A binder for this site on a MarR family transcriptional regulator from Abiotrophia faced a problem of mixed chemistry. The surface was mostly helical, with aromatic and aliphatic side chains lying among acidic and basic ones. Covering greasy patches is generally favorable, but burying a charge without a partner is costly. All structures and binding outcomes here came from a prediction model, and none was measured in an assay.

Target sequence: MTQSPIDRRYIRLWDQQVCLFECYARRVGLQGKSLVILLWLYHSPNGCLQGYLAEKTQSTKQVVHATIKSWLAKGYVSLCSNTQDKRQKKVCLTPEGLAFAEPIISRLHAMEQAALADFSEQELDQLVALSARYVTALEAQMKEMTL

The starting design, an 81-residue minibinder with two helices: DDDDDDNDFDLRWLKRFKEAQLLFFSRLMFIRISRIKKKAKKKGNGDADEKEIEKLENKYEKLFKILKNVFKRLLKIFRKR

The two are predicted to dock like this:
Amino acid sequence: MTQSPIDRRYIRLWDQQVCLFECYARRVGLQGKSLVILLWLYHSPNGCLQGYLAEKTQSTKQVVHATIKSWLAKGYVSLCSNTQDKRQKKVCLTPEGLAFAEPIISRLHAMEQAALADFSEQELDQLVALSARYVTALEAQMKEMTL
Amino acid sequence: DDDDDDNDFDLRWLKRFKEAQLLFFSRLMFIRISRIKKKAKKKGNGDADEKEIEKLENKYEKLFKILKNVFKRLLKIFRKR
Repeated sequence: MTQSPIDRRYIRLWDQQVCLFECYARRVGLQGKSLVILLWLYHSPNGCLQGYLAEKTQSTKQVVHATIKSWLAKGYVSLCSNTQDKRQKKVCLTPEGLAFAEPIISRLHAMEQAALADFSEQELDQLVALSARYVTALEAQMKEMTL
Repeated sequence: DDDDDDNDFDLRWLKRFKEAQLLFFSRLMFIRISRIKKKAKKKGNGDADEKEIEKLENKYEKLFKILKNVFKRLLKIFRKR
């Protein structure tokens, strides 16, 4: 077995970023998956389908359903109309849900904006492009391995 | 057994690496959209630059598709081992 071609220091940095996000979620009384669902709802004023939330948050349908059921009971979300498909209701933040989300998401945004303050728009574009290039190259190398 | 971490590490790190990438770039996209909207408000018209936001969203959706498809295939490879 050859040594792993992946730099473990690089992987550890990405894992640390998730741990920081989950730490913030706990400080505001949320599980990490609930915070990321809230983030997507906050940025979707016209609402989100639950399947879309599961996909974007990398959550199971069961986790999304339980989160939405809890927030329906608290009055933080409601089911919005979906004129394109009446069988599938979008989930929307209510005014009370927005009041709940606003201080949580605004504080998160402020911290992230400060962390990114010295990054140019071109550097952020490069980060996107380099990330795509790396994972594409990694797949090509792993396909060439005889496993 | 302590020496055989590479197989468990490869599968576990792939899952966590995918999740970390999607989480970070989703948040970065929202921050950059927020910056565009704040610039439009400061100019006093109140409208966001819809074309600029659409270009940004398309860039990130391309990345999200690449990440999801690449990692779906990679995870399938490691599960068959």

Each step applied mutations to the best design so far and was compared with it. Mutated residues always belong to the binder.

## Step 1: positions 6, 21, 23 and 78

With Asp6Trp, Gln21Leu, Leu23Tyr and Phe78Val, the design ranked worse. Leu23 had fitted against the target's Val18, Phe21 and Val36, whereas tyrosine reached only Phe21, suggesting a poor fit for the larger, more polar ring. Trp6 exchanged a salt bridge to target Arg8 for contact with Leu138 and Met142, while Leu21 and Val78 kept their predecessors' partners. No single mutation could be blamed.

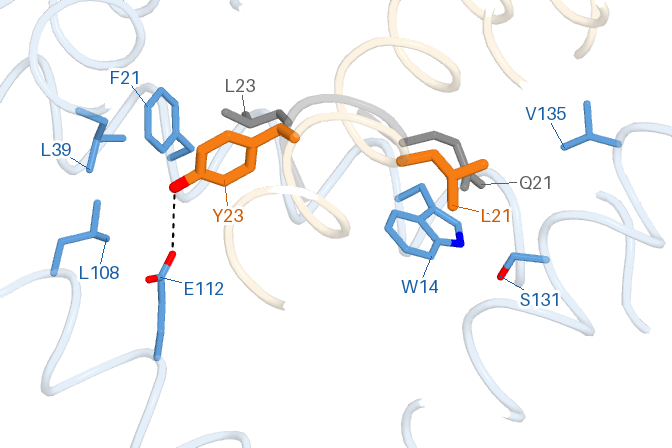
Leu23Tyr and Gln21Leu near target Trp14 and Phe21, with old side chains in gray, new ones in orange and target residues in blue. In every panel, a dashed line is a polar contact in that particular model; a bond that most other predictions lack is treated as absent in the text.

## Step 2: positions 17, 27, 32 and 73

Phe17Met, Arg27His, Arg32Leu and Arg73Thr made predicted binding far weaker. The model could not place this binder reliably, leaving only the old contacts to interpret. Arg27 had paired with the target's Glu112, Arg32 with Glu121 and Asp125, and Arg73 with Glu139, while Phe17 had rested among aromatic rings. Removing so much charge pairing at once may have been too costly.

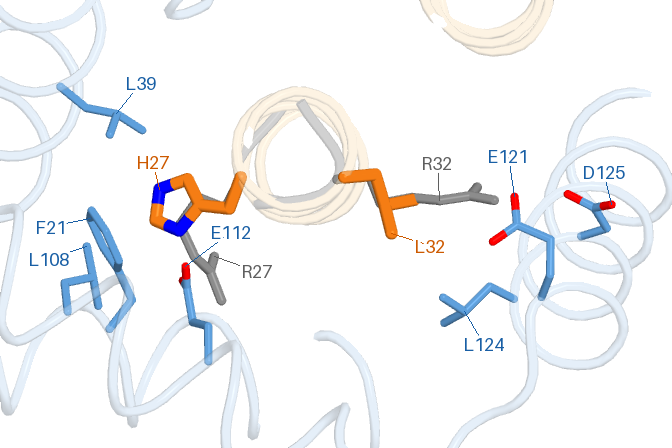
Arg27His and Arg32Leu, with target Glu112, Glu121 and Asp125.

## Step 3: positions 18, 26, 32 and 70

The design carrying Lys18Ser, Ser26Val, Arg32Ile and Val70His ranked far lower. Again, no dependable complex emerged. Lys18 had hydrogen-bonded to target Gln58, Ser26 had touched Trp40, and Val70 had lain against Val135 and Glu139. As in step 2, a hydrocarbon side chain replaced Arg32, making its salt bridges a shared but unproven suspect.

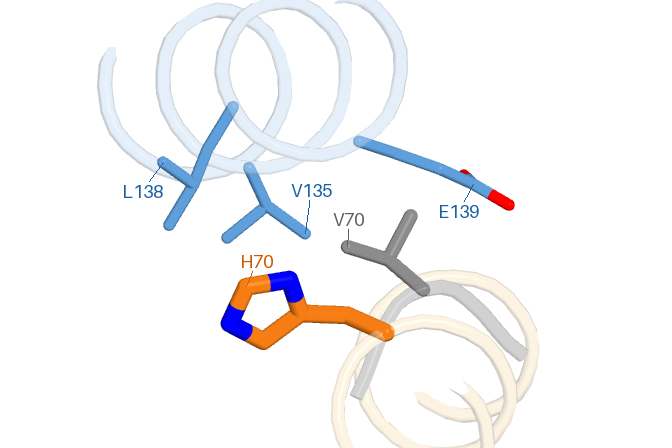
Val70His beside target Val135, Leu138 and Glu139.

## Step 4: positions 1, 17, 63 and 70

Asp1Ser, Phe17Leu, Leu63Tyr and Val70Ser left predicted binding about the same. Leu17 held the target's Tyr10 and Trp14 but lost Tyr134, and Tyr63 stayed on Val128. Ser70 still touched Val135 and added hydrogen bonds to Thr136 and Glu139, so small losses and gains may have cancelled. Position 1 made no lasting contact either way.

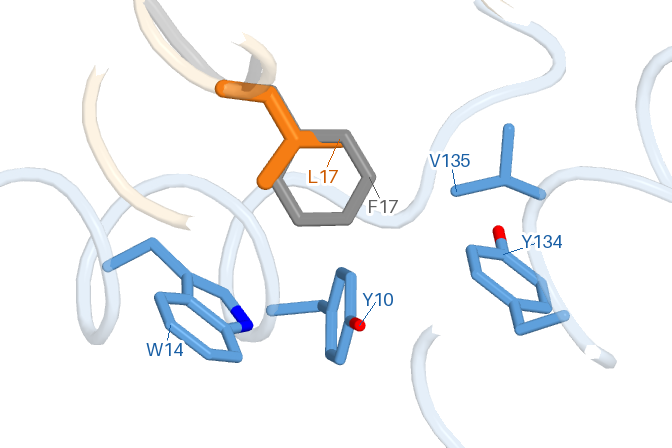
Phe17Leu among target Tyr10, Trp14 and Tyr134.

## Step 5: positions 9, 17, 21 and 74

After Phe9Lys, Phe17Leu, Gln21Leu and Leu74Met, the ranking was essentially unchanged. Leucines at 17 and 21 both lay against the target's Trp14, and Met74 added Leu138 to the existing Glu139 and Met142 contacts. Lys9 only grazed target Arg8, where phenylalanine had packed. Position 17 apparently could manage with a nonaromatic hydrophobic side chain.

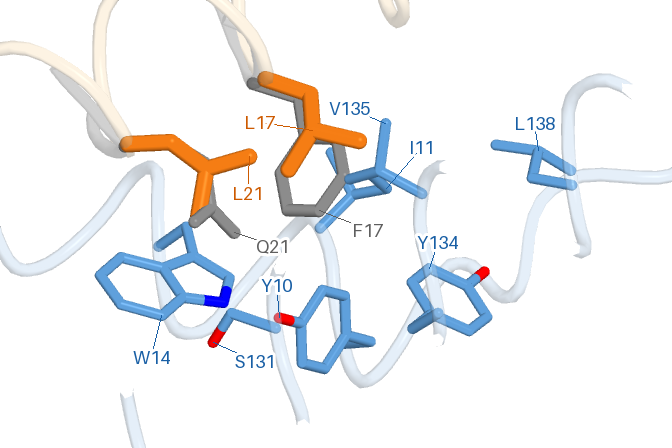
Phe17Leu and Gln21Leu around target Tyr10, Ile11 and Trp14.

## Step 6: positions 24, 27, 63 and 70

Phe24Trp, Arg27Met, Leu63Arg and Val70His gave a design expected to be a weaker binder. Trp24 kept the same neighbors, but Met27 could not form the salt bridge to target Glu112. Arg63 lost target Ala132 and brought a charge beside nonpolar Val128, while His70 traded Val135 for hydrogen bonds to Thr136 and Glu139. Poorer hydrophobic packing by the binder's second helix was one possible cause.

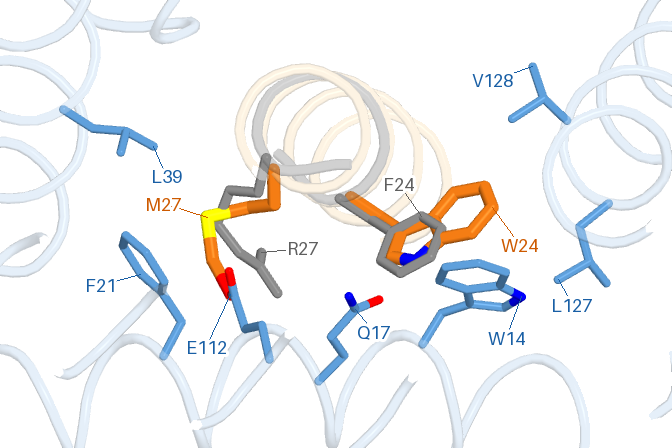
Arg27Met and Phe24Trp, with target Trp14, Leu39, Glu112 and Leu127.

## Step 7: positions 17, 34, 61 and 78

The combination of Phe17Tyr, Ser34Ala, Glu61Ile and Phe78Tyr ranked about level. Tyr17 remained against the target's Tyr10 and Trp14, swapping Tyr134 for Val135, and Tyr78 remained on Met142. Ala34 lost only a faint touch with Gln113. Ile61 gave up the salt bridge to target Lys56, which suggested that this pair contributed little.

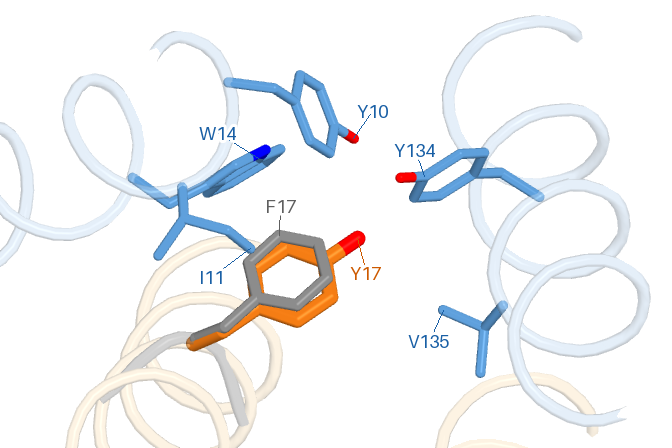
Phe17Tyr next to target Tyr10, Trp14 and Val135.

## Step 8: position 26

Ser26Thr alone made no appreciable difference to predicted binding. Both residues sat against the target's Trp40. Threonine keeps the hydroxyl and adds a methyl group, which apparently fitted but found no new partner.

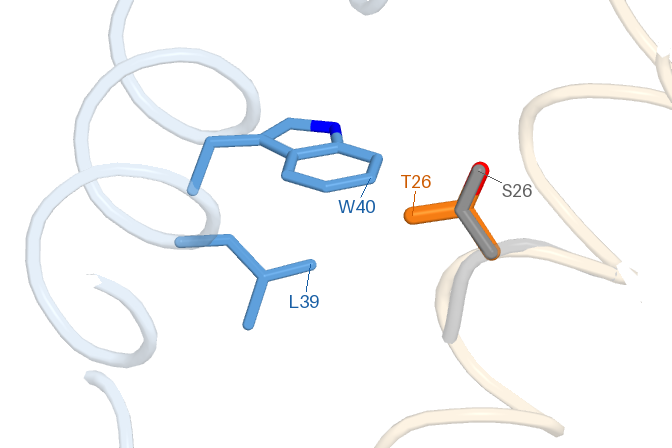
Ser26Thr beside target Leu39 and Trp40.

## Step 9: position 30

Predicted binding was weaker with Phe30Met. The phenyl ring had spanned the target's Leu39, Trp40 and His43, but methionine reached only His43. Nearby, binder Leu23 lost target Val36, Ser26 lost Trp40, and Arg27 lost Phe21. This lone mutation suggested that a broad, rigid ring seated the whole stretch of helix better than a flexible chain did.

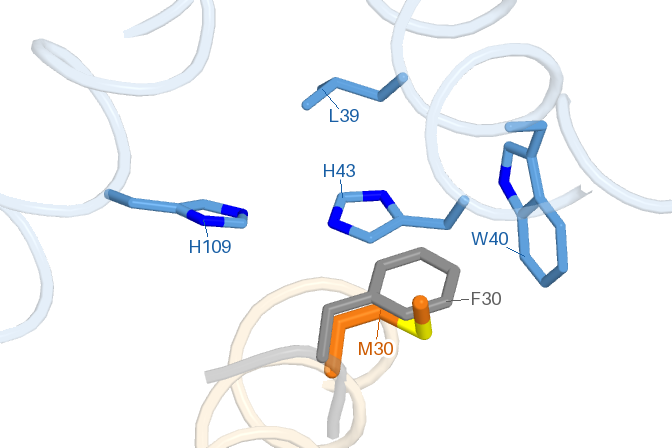
Phe30Met facing target Leu39, Trp40 and His43.

## Step 10: positions 9, 24, 30 and 38

Phe9Gln, Phe24Leu, Phe30Tyr and Lys38Asn together ranked far worse. Like methionine, Tyr30 retained only target His43, so aromatic character alone seemed insufficient, and the hydroxyl may have been hard to accommodate. Leu24 kept target Trp14 but lost Gln17 and Leu127. Gln9 let go of Arg8, and Asn38 scarcely reached Gln113. The damage could have come from several of these.

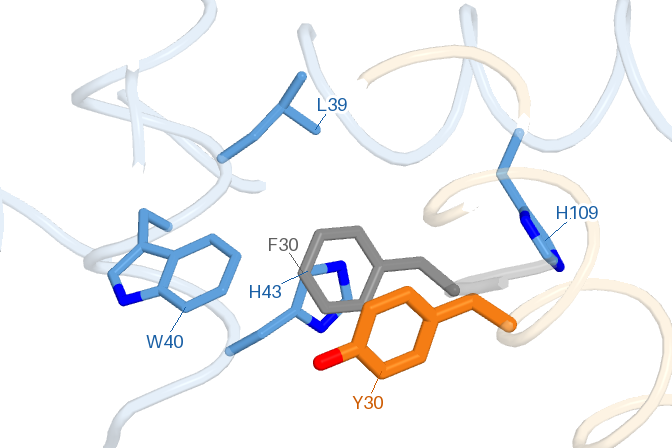
Phe30Tyr with target Leu39, Trp40 and His43.

## Step 11: positions 13, 24, 26 and 29

With Trp13Phe, Phe24Leu, Ser26Asp and Met29Ala, the design was expected to be a much weaker binder. Phe13 kept the target's Ile11 and gained Trp14, but lost Ile6 and Leu138. Leu24 touched only Leu127, while Asp26 and Ala29 had little or no contact with Trp40. Smaller side chains probably left these hydrophobic surfaces underfilled.

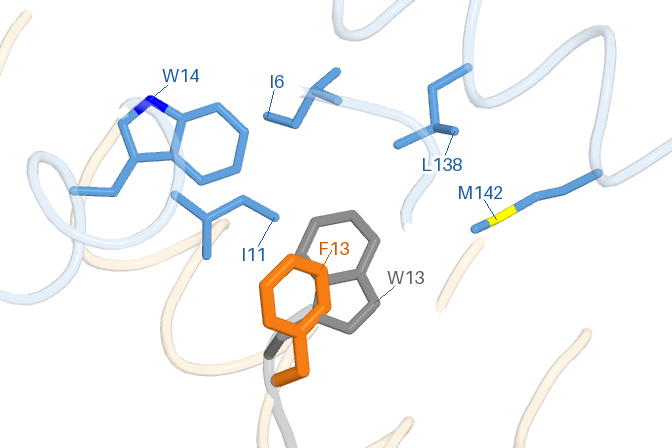
Trp13Phe among target Ile6, Ile11, Trp14 and Leu138.

## Step 12: position 6

Asp6Glu left the ranking much where it was. The salt bridge to target Arg8 disappeared even though the charge was preserved. Coming from a loop near the binder's N-terminus, that pair was probably too mobile to matter much.

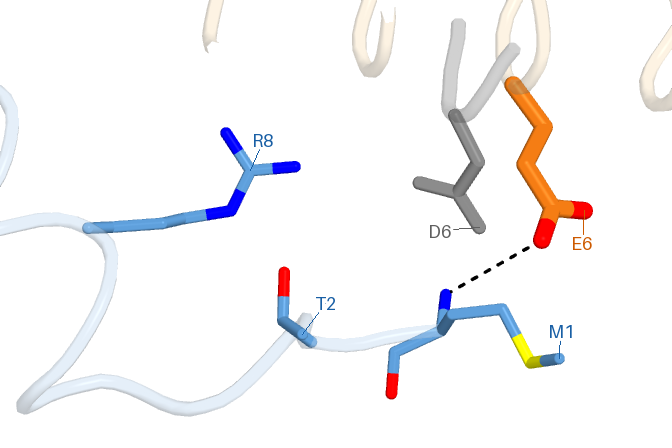
Asp6Glu near target Arg8.

## Step 13: position 31

Ile31Ala made predicted binding stronger, and this became the best design so far. Isoleucine had pressed against the target's Glu112, Gln113 and Leu116. With alanine, the binder's backbone hydrogen-bonded to Gln113, and binder Ser34 reached target His109. Other contacts disappeared, including binder Leu28 with target Leu124. Removing a bulky, branched side chain may have let the helix settle more comfortably against this largely polar patch.

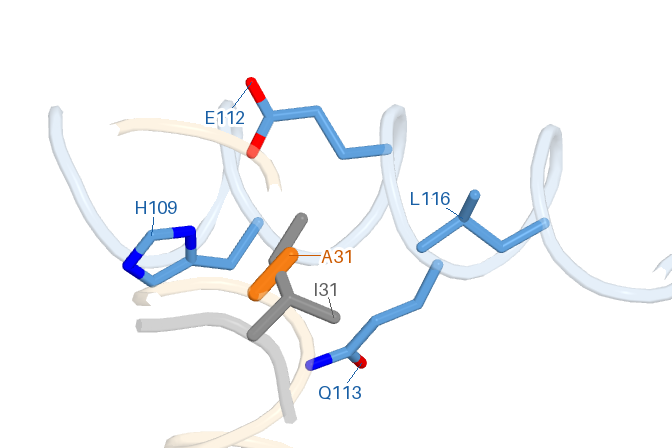
Ile31Ala opposite target His109, Glu112, Gln113 and Leu116.

## Step 14: positions 16, 27, 47 and 77

Added to the Ala31 design, Arg16Lys, Arg27Leu, Asp47Ala and Ile77Leu ranked about the same. Salt bridges to the target's Asp15 and Glu112 vanished, but Leu27 packed against Phe21, Leu39, Leu108 and Glu112. Hydrophobic contact may have compensated for the lost charge pairing, so Arg27 did not appear indispensable. Leu77 kept the same partners, and position 47 stayed off the interface.

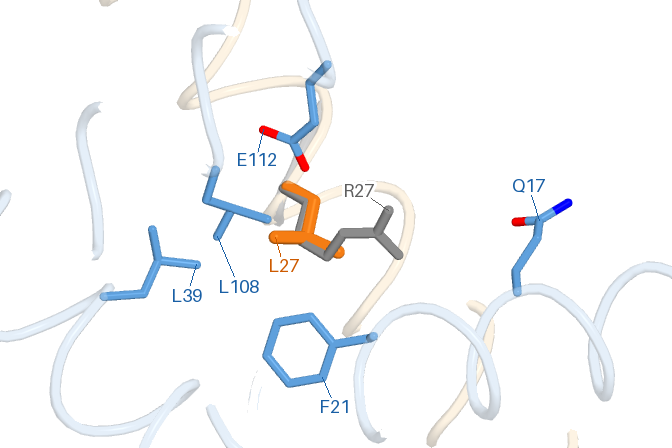
Arg27Leu among target Phe21, Leu39, Leu108 and Glu112.

## Step 15: positions 21, 24, 31 and 70

Predicted binding was far weaker after Gln21Leu, Phe24Leu, Ala31Val and Val70Ser. Val31 restored a branched side chain, and both the backbone hydrogen bond to target Gln113 and binder Ser34's contact with His109 were lost. Binder Leu24 and Phe25 both lost target Leu127, and Ser70 left Val135. Since Leu21 and Ser70 had appeared in neutral steps, positions 24 and 31 were the likelier causes.

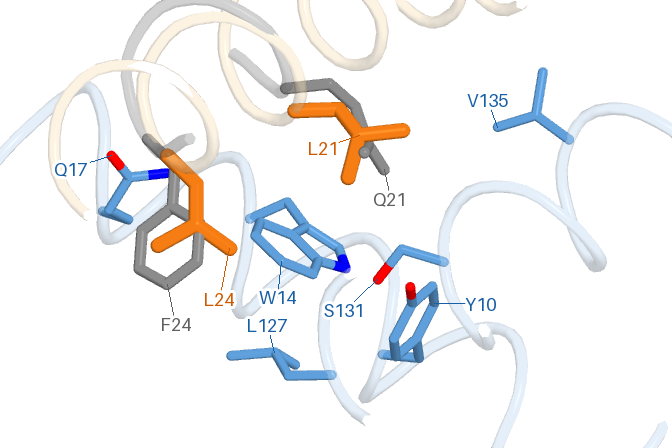
Phe24Leu and Gln21Leu, with target Trp14, Gln17, Leu127 and Ser131.

## Step 16: positions 23, 24, 28 and 63

The variant with Leu23Ile, Phe24Leu, Leu28Phe and Leu63Ile ranked lower. Ile23 lost the target's Val18 and Phe21, and Ile63 lost Ser131 and Ala132, perhaps because isoleucine branches closer to the backbone than leucine does. Phe28 reached target Leu127, but Leu24 and Phe25 lost it. Phe24Leu had again accompanied a decline, though always alongside other mutations.

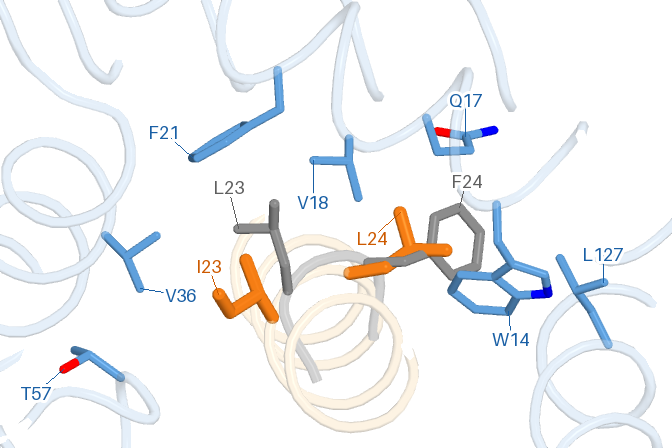
Leu23Ile and Phe24Leu near target Trp14, Val18, Phe21, Val36 and Leu127.

## Step 17: positions 13, 27, 59 and 70

Trp13Glu, Arg27Asn, Lys59His and Val70Tyr produced a design that ranked far worse. Glu13 abandoned the target's Ile6, Ile11 and Leu138, a nonpolar patch ill suited to a carboxylate. Asn27 replaced a salt bridge with hydrogen bonds to target His109 and Glu112, and His59 lost the pairing with Asp125. Tyr70 touched more of the target, but apparently could not offset the losses.

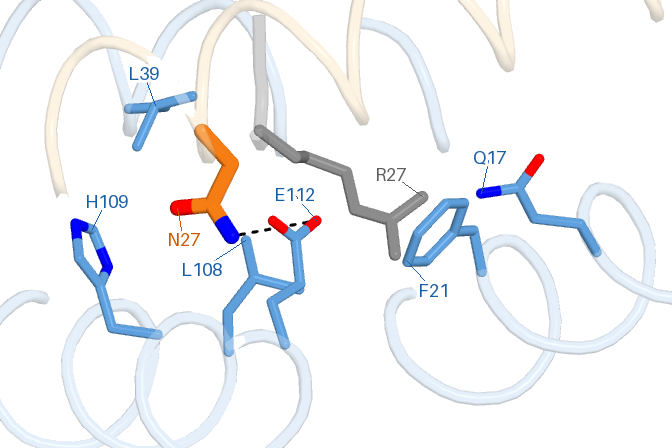
Arg27Asn beside target Leu108, His109 and Glu112.

## Step 18: positions 19, 21, 22 and 77

With Glu19Asn, Gln21Leu, Leu22Phe and Ile77Leu, the design was expected to be a stronger binder, and all four were kept. Glu19 had only brushed the target's Lys33 and Gln58, whereas Asn19 hydrogen-bonded to Lys33. Phe22 retained Gln58 and added Lys56, and binder Ser26 gained a hydrogen bond to target Trp40. Leu21 and Leu77 kept their predecessors' partners and had appeared in neutral steps, making positions 19 and 22 plausible but unproven sources of the gain.

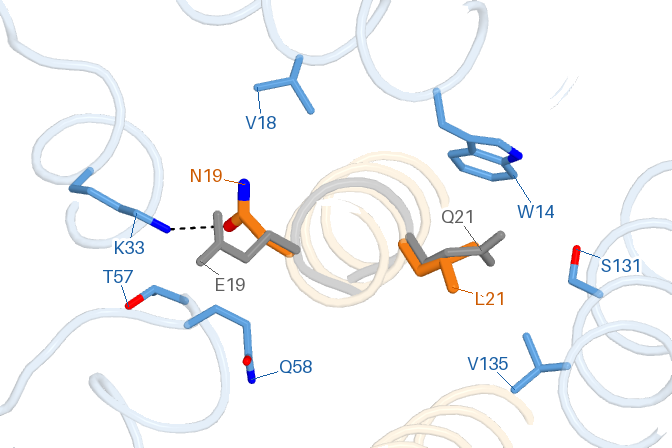
Glu19Asn and Gln21Leu, with target Trp14, Lys33 and Gln58.

## The resulting design

The overall best design came from step 18 and carried Glu19Asn, Gln21Leu, Leu22Phe, Ile31Ala and Ile77Leu. It ranked higher than the start, and its interface was predicted with confidence.

Final sequence: DDDDDDNDFDLRWLKRFKNALFLFFSRLMFARISRIKKKAKKKGNGDADEKEIEKLENKYEKLFKILKNVFKRLLKLFRKR

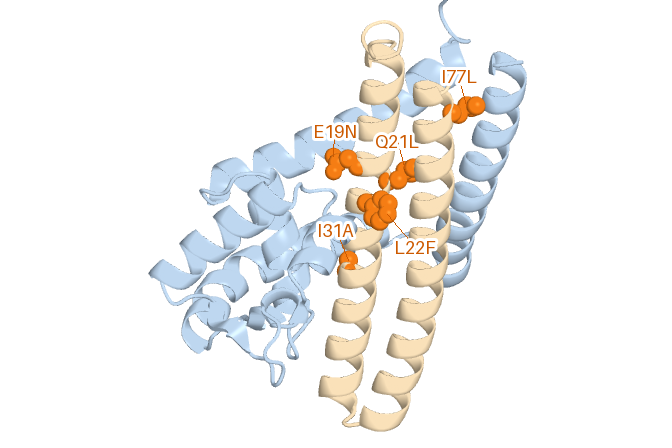
The final complex, with the target in pale blue, the binder in pale orange and side chains that differ from the start as orange spheres.

## What the target wanted from a binder

The predictions favored a hydrophobic face on the binder's first helix, with side chains of particular shapes. The clearest evidence, from single mutations, supported phenylalanine at 30 against the target's Leu39, Trp40 and His43, and a small alanine at 31 beside Gln113. Grouped mutations pointed less firmly to tryptophan at 13 near target Ile11, leucine at 23 against Val18, Phe21 and Val36, and phenylalanine at 24 between Trp14 and Leu127. Position 17 accepted phenylalanine, leucine or tyrosine.

Around that face, the predictions favored keeping Arg32 opposite target Glu121 and Asp125, and adding Asn19 and Phe22 as part of their group. Position 27 accommodated arginine or leucine. On the second helix, nonpolar Leu63, Leu67, Val70 and Leu74 followed the target from Val128 to Met142, with some room for substitution. The salt bridges from binder positions 6, 16 and 61 appeared dispensable.

The changes to avoid, by these predictions, were replacing Phe30 or Phe24, restoring branched bulk at 31, shrinking or charging Trp13, reshaping Leu23, and exchanging Arg32 for a hydrocarbon side chain.